# Reading a minibinder's interface with an NlpC/P60 domain

The surface covered by the binder runs from a helix near the target's N-terminus, across exposed strands, to a short helix and loop near its C-terminus. It mixes hydrophobic side chains with charged residues and accessible backbone. The target is an NlpC/P60 domain-containing protein from Burkholderiales, and a 64-residue minibinder lays two helices against it.

Target sequence: MNATDANRYIGLPWRSGARGPDAFDCWGLLAWVQVHHFGVALPDLPSFLDDRRDLYQAMVETDRWRVVPTAFHGCGVLLRGGDRPHVGVYLEIDSGGVLHAQEGSGVVWTELRNLKRMGYPRASWYRL

Starting binder: MSDYQQFFRAFNKKVRKRRKLSNPEDYRKAYKYFDEAYPKLSKIKGPEDSIEAMEKYVEEFLAQ

Predicted starting complex, target first:
């Protein structure tokens, strides 16, 4: 996945529970990008409410996501700093950044140096 | 919400409103332009003056 591919998502609307192609929430964008650009078949997602804490917890507890010490192109990112966990995909574009669907902003690109200022002082990297 | 996040949301909304999805590659350039403009925007004290400056920076970006 290159910069041209990433740019096709930026500016798409955020919508709760949206899984693409026309709108996304944070989890929906991550899942879509990993399936369509990195060849990752995501496991069955929980069928309960769209509580991102429960989704994150299920993925980690089932060993579906494994924390890694260093970000790599296409890895999942857990962004902490708000009242709920937020997720995105890390891409080695420019100086490295996170593609994520943010409520109120839509799909945006946030370079790593700006994560704290965007409300995400803590990031964790995950592989499937 | 931080001041940076508030200004970013306002900038992003204006760029999205003014630029249809005909050239999606420009959004990363817009965000880099915003990062250059933000130190100046953050120093403006009045909310009306901040809005005028934001619109000026949006227009400067779109004219490129």
């Amino acid at each position: 996945m290159n910069a041209t591919d990433a740019n096709r998502y930026i500016g798409l609307p955020w919508r709760s529970g949206a899984r693409g192609p026309d709108a996304f929430d944070c989890w929906g964008l991550l899942a879509w990008v990993q399936v369509h650009h990195f060849g990752v078949a995501l496991p069955d997602l929980p069928s309960f409410l769209d509580d991102r804490r429960d989704l994150y917890q299920a993925m980690v507890e089932t060993d579906r996501w494994r924390v890694v010490p260093t970000a790599f192109h296409g890895c999942g990112v857990l962004l902490r700093g708000g009242d709920r966990p937020h997720v995105g995909v890390y891409l080695e574009i420019d100086s490295g950044g996170v593609l994520h669907a943010q409520e109120g902003s839509g799909v945006v690109w946030t370079e790593l140096r700006n994560l704290k200022r965007m409300g995400y002082p803590r990031a964790s990297w995950y592989r499937l | 919400m931080s001041d940076y996040q508030q200004f970013f949301r306002a900038f992003n909304k204006k760029v999205r409103k003014r630029r249809k999805l005909s050239n999606p590659e420009d959004y990363r350039k817009a965000y880099k332009y915003f990062d250059e403009a933000y130190p100046k925007l953050s120093k403006i004290k009045g909310p009306e003056d901040s809005i005028e400056a934001m619109e000026k920076y949006v227009e400067e970006f779109l004219a490129q």

All structures and outcomes here come from computation, and no affinity has been measured. Each step makes two swaps in the binder and is compared with the baseline, the best design up to that point.

## Contacts along both helices

How does the starting binder respond to R9K+R28N?

It is expected to be a much weaker binder, and the swaps are dropped. Binder R9 hydrogen-bonds to the backbone of target E103. Binder R28 lies against target I10, I93 and W109, hydrogen-bonds to N7 and forms a salt bridge with D94. Both replacements have less reach, which may matter, but the variant cannot be reliably placed on the target.

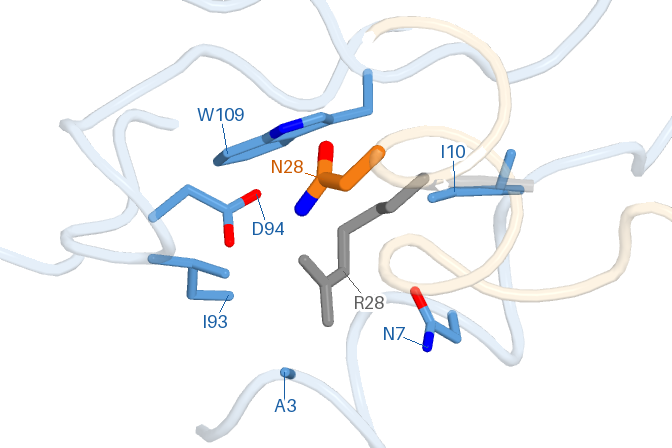
R28N overlaid on the earlier pose near target N7, I93, D94 and W109, with the old side chain gray, the new one orange and target residues blue. These views use one predicted model apiece and draw its polar contacts as dashes; the description keeps to bonds found in a majority of the models.

What follows from Y4F+Y38T?

Predicted binding is greatly reduced. Binder Y4 rests against target N114, R117 and M118 and hydrogen-bonds to N114, while Y38 only grazes target R117. Phenylalanine lacks the tyrosine hydroxyl, a possible cause, though no dependable pose emerges to confirm it.

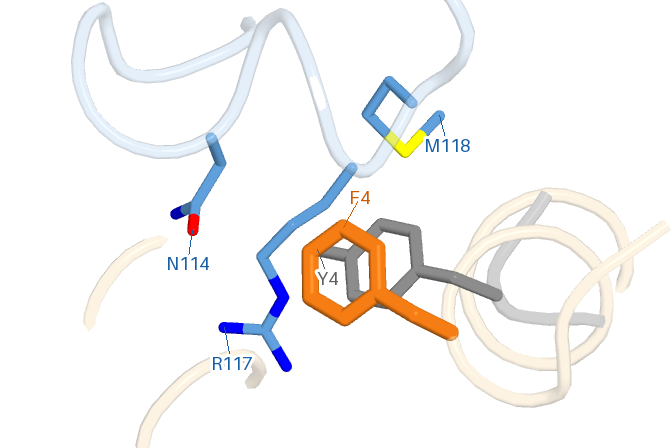
Y4F beside target N114, R117 and M118.

How does Y4W+Y31V compare?

This variant is predicted to bind far worse. Binder Y31 covers target I10, V108 and W109, a hydrophobic patch that valine may be too short to span. Tryptophan also changes the ring size and hydrogen-bonding geometry at position 4. With the placement uncertain, either could be responsible.

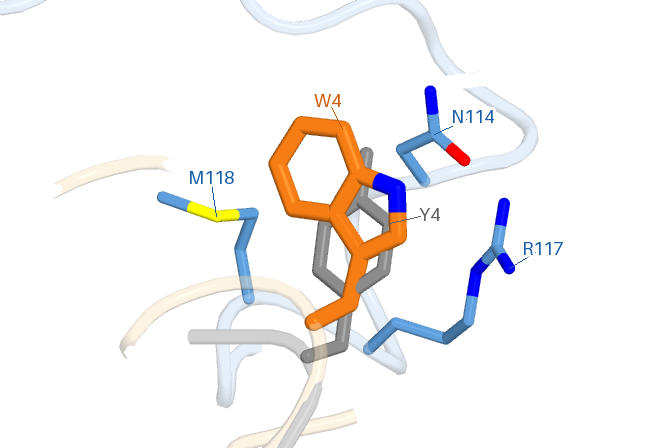
Y4W overlaid on the earlier pose, with target N114, R117 and M118.

What about F8V+Y31P?

A much weaker binder is expected, with no trustworthy pose. The binder's F8 ring sits against target V108 and M118, so the pair removes aromatic cover from both helices. Proline may also disrupt the second helix, since it cannot donate a backbone hydrogen bond.

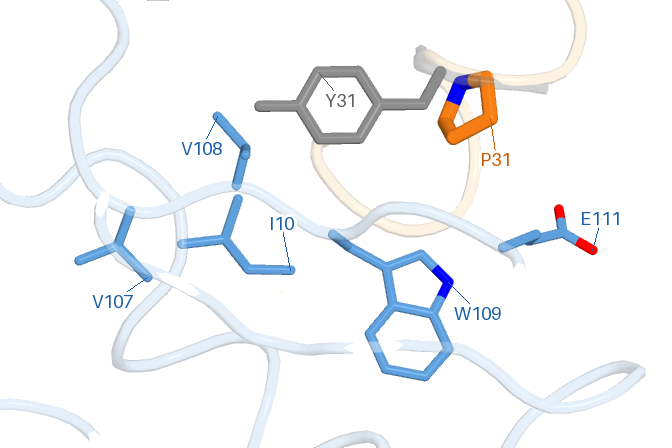
Y31P overlaid on the earlier pose, near target I10, V108 and W109.

Where does Y27F+D35Y leave the design?

Predicted binding falls sharply, and the pose is unresolved. Binder Y27 touches target I10, while D35 forms a salt bridge with target R113 and a hydrogen bond to N114. Tyrosine cannot keep that charge pairing, which may outweigh any relief from placing less negative charge near target E111.

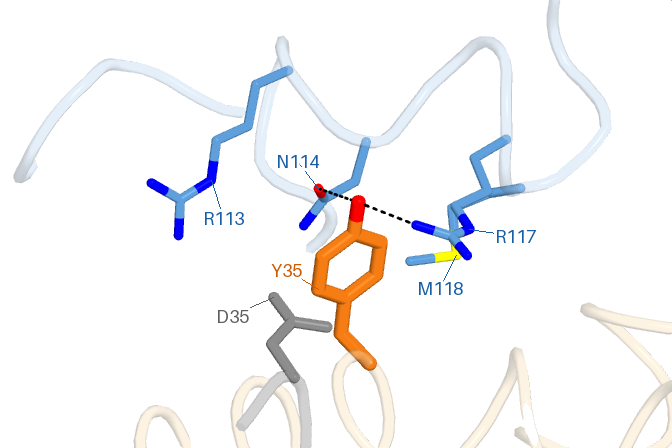
D35Y near target R113, N114 and R117.

What is the effect of Q5Y+R9F?

The design is predicted to bind much worse, so the starting sequence remains the baseline. Binder Q5 lies against target M118, and R9 meets the target's E103–G104 loop. Phenylalanine has no side-chain donor for the E103 backbone, and both rings may fit poorly, but the model offers no reliable arrangement to inspect.

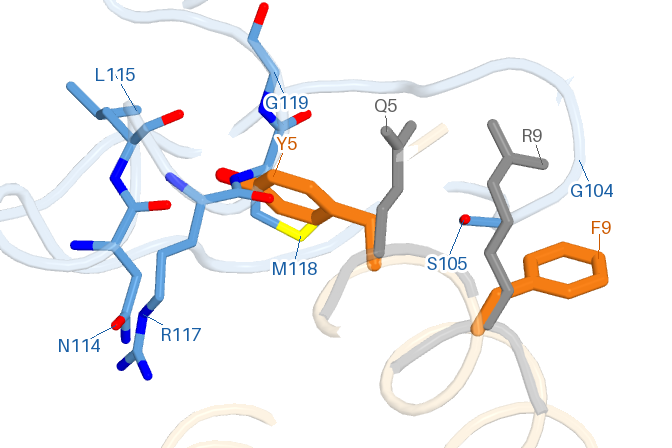
Q5Y+R9F overlaid on the earlier pose, near target G104, S105 and M118.

## The patch around target I93 and the neighboring loops

What happens with V15I+R28M?

Predicted binding is improved, and this becomes the baseline. Binder M28 keeps the contacts with target I10, I93 and W109, adds A3, and hydrogen-bonds to N7 through its backbone. The salt bridge to target D94 goes, as does the bond from binder R9 to target E103.

A flexible, nonpolar side chain plausibly suits this largely hydrophobic patch. Position 15 has no steady target contact with either residue, but isoleucine could help within the binder, so the credit stays shared.

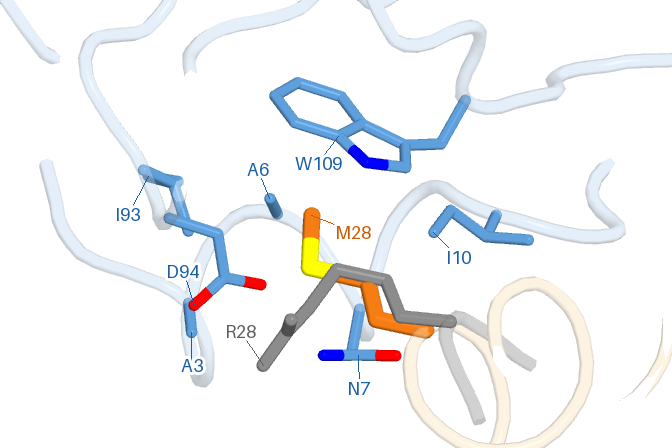
R28M among target A3, N7, I10, I93, D94 and W109.

How does R16Q+S22N fare on that background?

It is expected to be a stronger binder, and both swaps are carried forward. Like arginine, binder Q16 touches target G11 and hydrogen-bonds to the S105 backbone. However, it loses the bond to the G11 backbone, and binder N12 loses its bond to target S105. Position 22 stays clear of the target, so the contacts do not explain the gain.

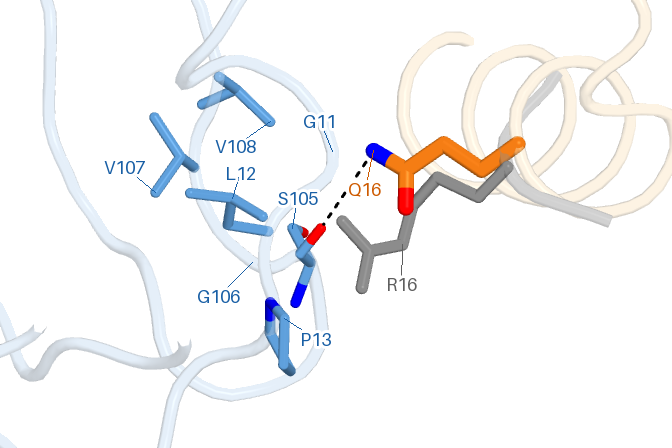
R16Q near target G11 and S105.

What does L21P+P24I do?

Predicted binding is greatly reduced, and the baseline stands. Binder P24 only brushes target N7, whereas I24 reaches A3, I93 and W109 and forms a backbone hydrogen bond with N7. Binder P21 scarcely meets target I10. The pose shifts, with binder Y4 trading its bond to target N114 for one to R117, and binder S2 losing its bond to the R117 backbone. Proline may constrain the binder's loop unfavorably, but the contacts do not settle the cause.

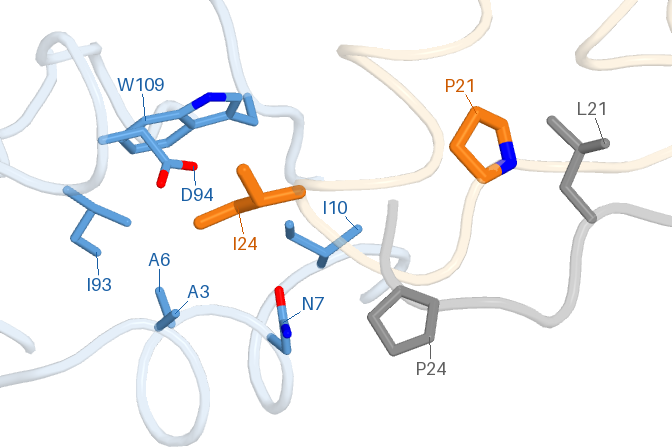
L21P+P24I near target A3, N7, I93 and W109, with the old binder overlaid on the new pose.

How about N12A+M28R?

This pair is predicted to bind far worse and yields no credible pose. Binder N12 has only slight contact with target S105 and V108, while M28 is well engaged with target A3, I10, I93 and W109. Returning a charge to that patch is a plausible cost, although the starting design accommodates arginine there.

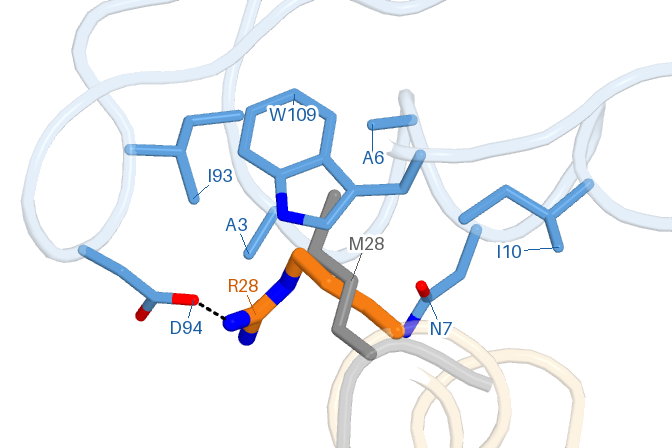
M28R near target A3, I10, I93, D94 and W109.

What comes of P24N+D26N?

Predicted binding is essentially unchanged, and the baseline is kept. Both original residues merely skim target N7. Binder N26 still does, while N24 makes no lasting contact. Elsewhere, binder Q5 gains a bond to the target's M118 backbone as S2 loses its bond to target R117. Such marginal positions seem to tolerate small polar side chains.

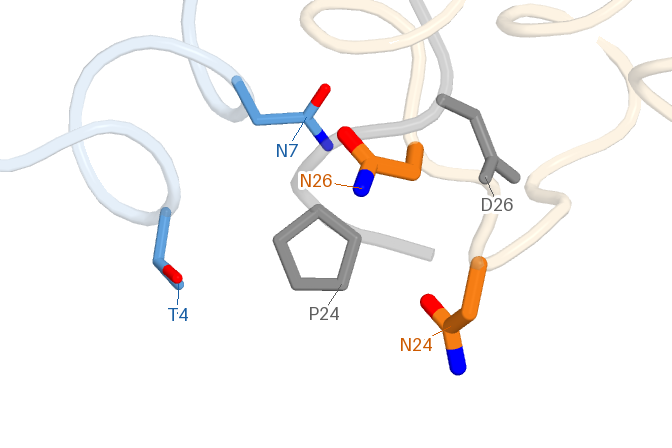
P24N+D26N beside target T4 and N7.

## The charged edge and the strand face

What results from R19Q+D35N?

A far weaker binder is expected. Binder Q19 gives up the arginine's faint contact with target I10 and G11. Binder N35 loses the salt bridge to target R113 and the hydrogen bond to N114, and the pose shifts, taking Y4's bond to target N114 with it. Asparagine is close to aspartate in shape, so the missing charge is a reasonable suspect, consistent with the earlier pair containing D35Y.

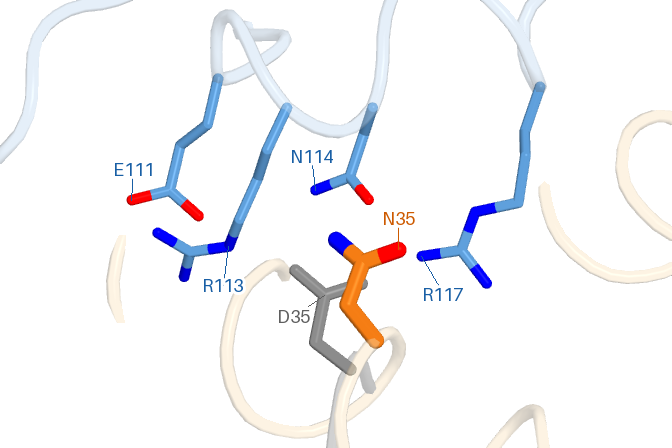
D35N near target E111, R113, N114 and R117.

How does P24I+M28R turn out?

Predicted binding drops steeply. The binder adopts a different pose, in which I24 lies against target A3, I93 and W109. Binder R28 forms a salt bridge with target D94 but keeps none of methionine's hydrophobic contacts. Both pairs that restore arginine have fared badly, which suggests, without isolating it, that methionine suits this background better.

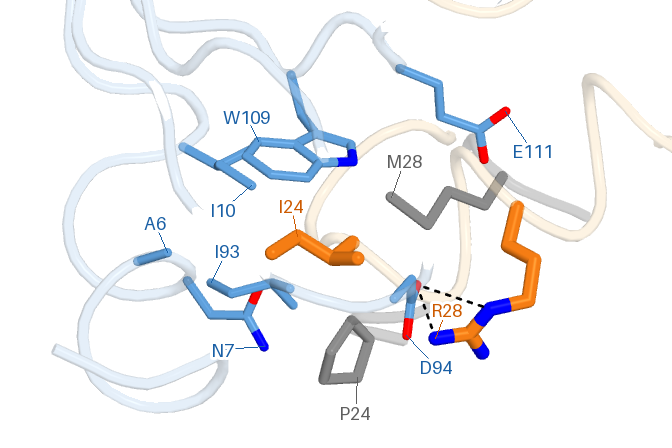
P24I+M28R near target I93, D94 and W109, with the old binder overlaid on the new pose.

What is the outcome of F8Y+Y27R?

The variant is predicted to bind much worse. Binder Y8 hydrogen-bonds to target T110 and the W109 backbone and still touches M118, but both it and binder Y31 lose contact with target V108. Binder R27 keeps contact with target I10 and bonds to the N7 backbone. The new hydrogen bonds may not repay the cost of burying polar groups and loosening the cover over V108.

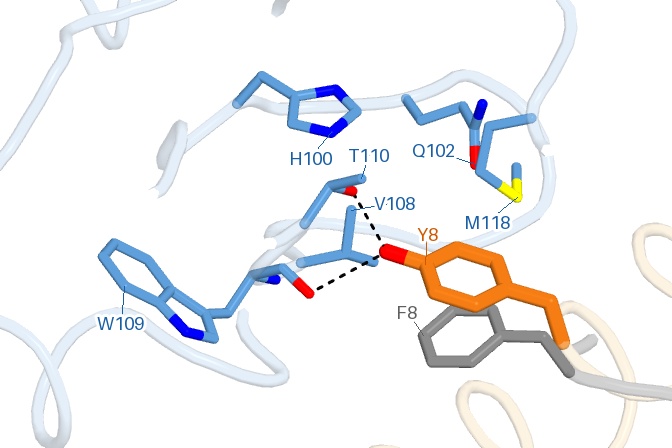
F8Y near target V108, W109, T110 and M118.

And F8L+Y27F?

Predicted binding is again greatly reduced, with the binder's position left uncertain. Leucine stays hydrophobic but lacks the broad ring that F8 sets against target V108 and M118. Binder F27 retains a ring that could meet target I10 but has no hydroxyl. Either loss could matter.

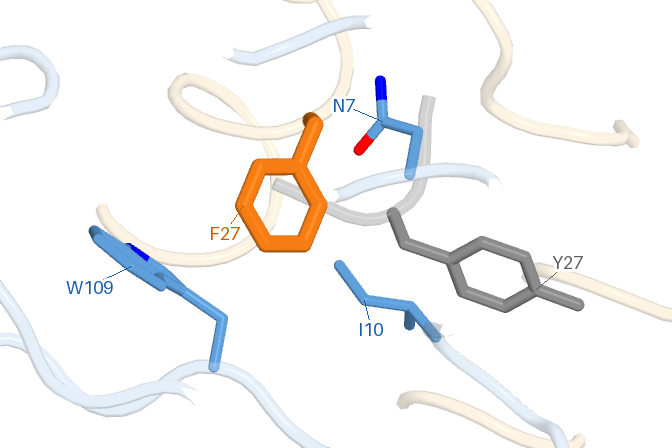
Y27F near target N7, I10 and W109.

What does F8M+Y31S bring?

It is expected to be a much weaker binder, and no convincing pose is found. Methionine is more flexible than the ring it replaces, and serine is probably too small and polar to cover target I10, V108 and W109 as Y31 does. Every pair that alters F8 has fared badly, though each also removes a tyrosine.

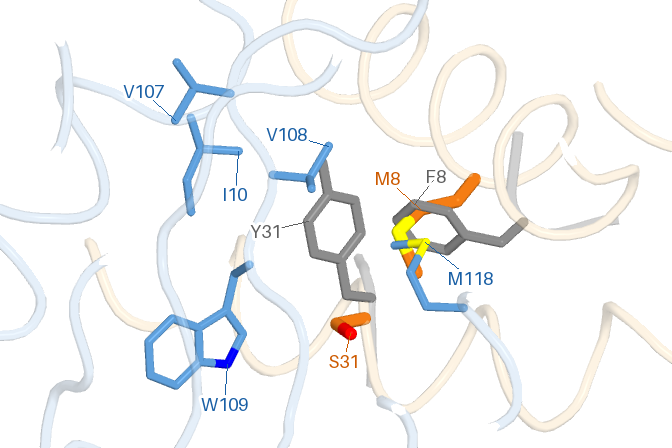
F8M+Y31S near target I10, V108, W109 and M118.

## The starts of the two helices

How does the baseline respond to Y4F+P24T?

Predicted binding is far worse, with no reliable placement. Binder P24 hardly touches the target and has already given way to asparagine without evident harm. Suspicion therefore falls more on Y4F, which has now appeared in two unfavorable pairs and removes the hydroxyl available to target N114.

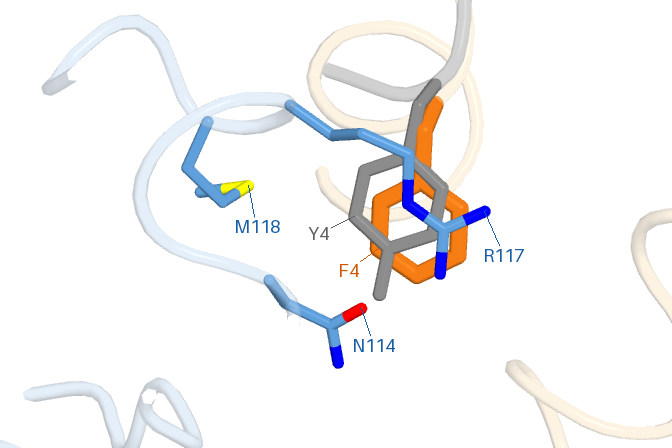
Y4F overlaid on the earlier pose, with target N114, R117 and M118.

What happens with Y4A+D26F?

A much weaker binder is predicted. The binder settles in a different pose, where neither A4 nor F26 holds any steady target contact. Since D26 is marginal to the interface, the likelier cause is losing the tyrosine's packing against target N114, R117 and M118, along with its hydrogen bond.

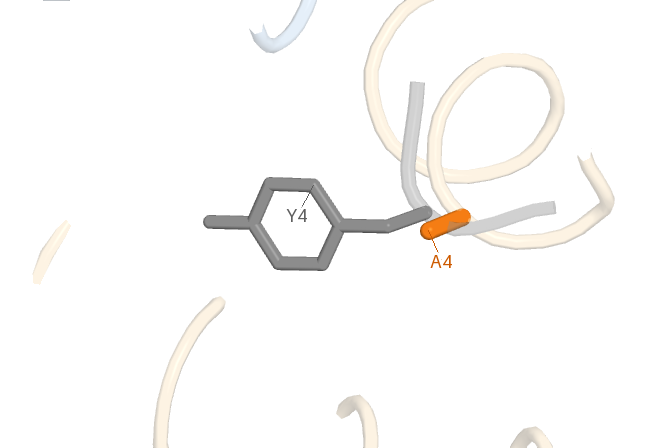
Y4A with the old binder overlaid on the new pose, and no target residue near enough to draw.

What is the effect of N12A+P24I?

Predicted binding is improved, and the pair enters the baseline. Binder A12 makes no steady target contact, while I24 nestles against target I93 and W109 and bonds to N7 through its backbone. The pose shifts: binder Y4 bonds to target R117 instead of N114, Q5 bonds to the M118 backbone, R9 reaches Q102, and F8 leaves V108.

Each swap has appeared in unfavorable pairs, so context matters. Isoleucine makes similar contacts alongside L21P or M28R, which suggests those partners were costly. Here the smaller alanine may make room for the shift, though neither swap is tested alone.

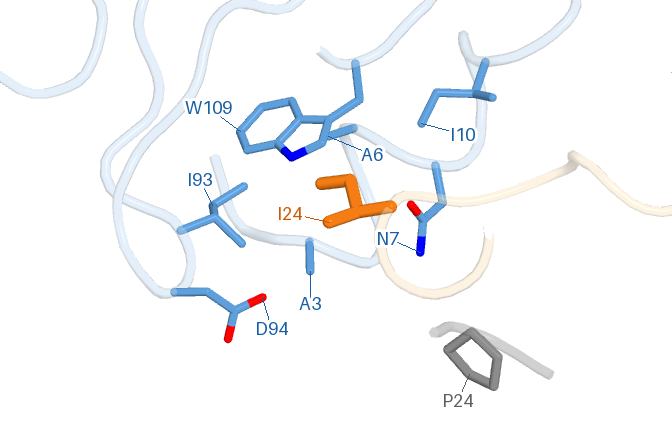
P24I near target N7, I93 and W109, with the old binder overlaid on the new pose.

## What the target wants

The best design carries N12A+V15I+R16Q+S22N+P24I+R28M. It is predicted to bind far better than the start, and its modelled interface is confident.

Final binder: MSDYQQFFRAFAKKIQKRRKLNNIEDYMKAYKYFDEAYPKLSKIKGPEDSIEAMEKYVEEFLAQ

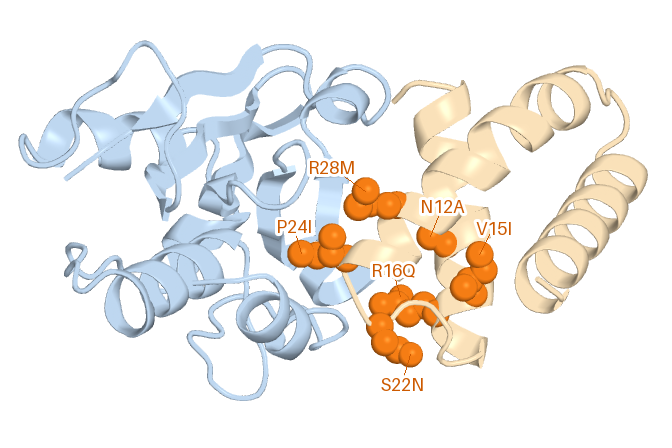
The whole final complex, with the target pale blue, the binder pale orange and the changed side chains as orange spheres.

The predictions favor an aromatic center. In the final pose, binder Y4 supplies both a ring and a hydrogen bond at target R117, and F8 meets target M118. Binder Y27 covers target I10, V108 and W109, while Y31 lies against target N114 and M118.

They also favor nonpolar side chains at binder positions 24 and 28, with I24 against target I93 and W109 and M28 now beside D94. Around the edges, the binder's Q5, R9 and Q16 offer hydrogen bonds to the backbone of target M118, E103 and S105, respectively. Position 35 appears to need an acid, which pairs with target R113 at the start and R117 at the end.

The changes to avoid, as far as paired swaps can show, are replacing those aromatic residues, even with close relatives, neutralizing D35, replacing R9, restoring arginine at 28 and putting proline at 21 or 31. Extra contacts alone do not ensure better predicted binding, so each swap needs judging together with its partner and the resulting pose.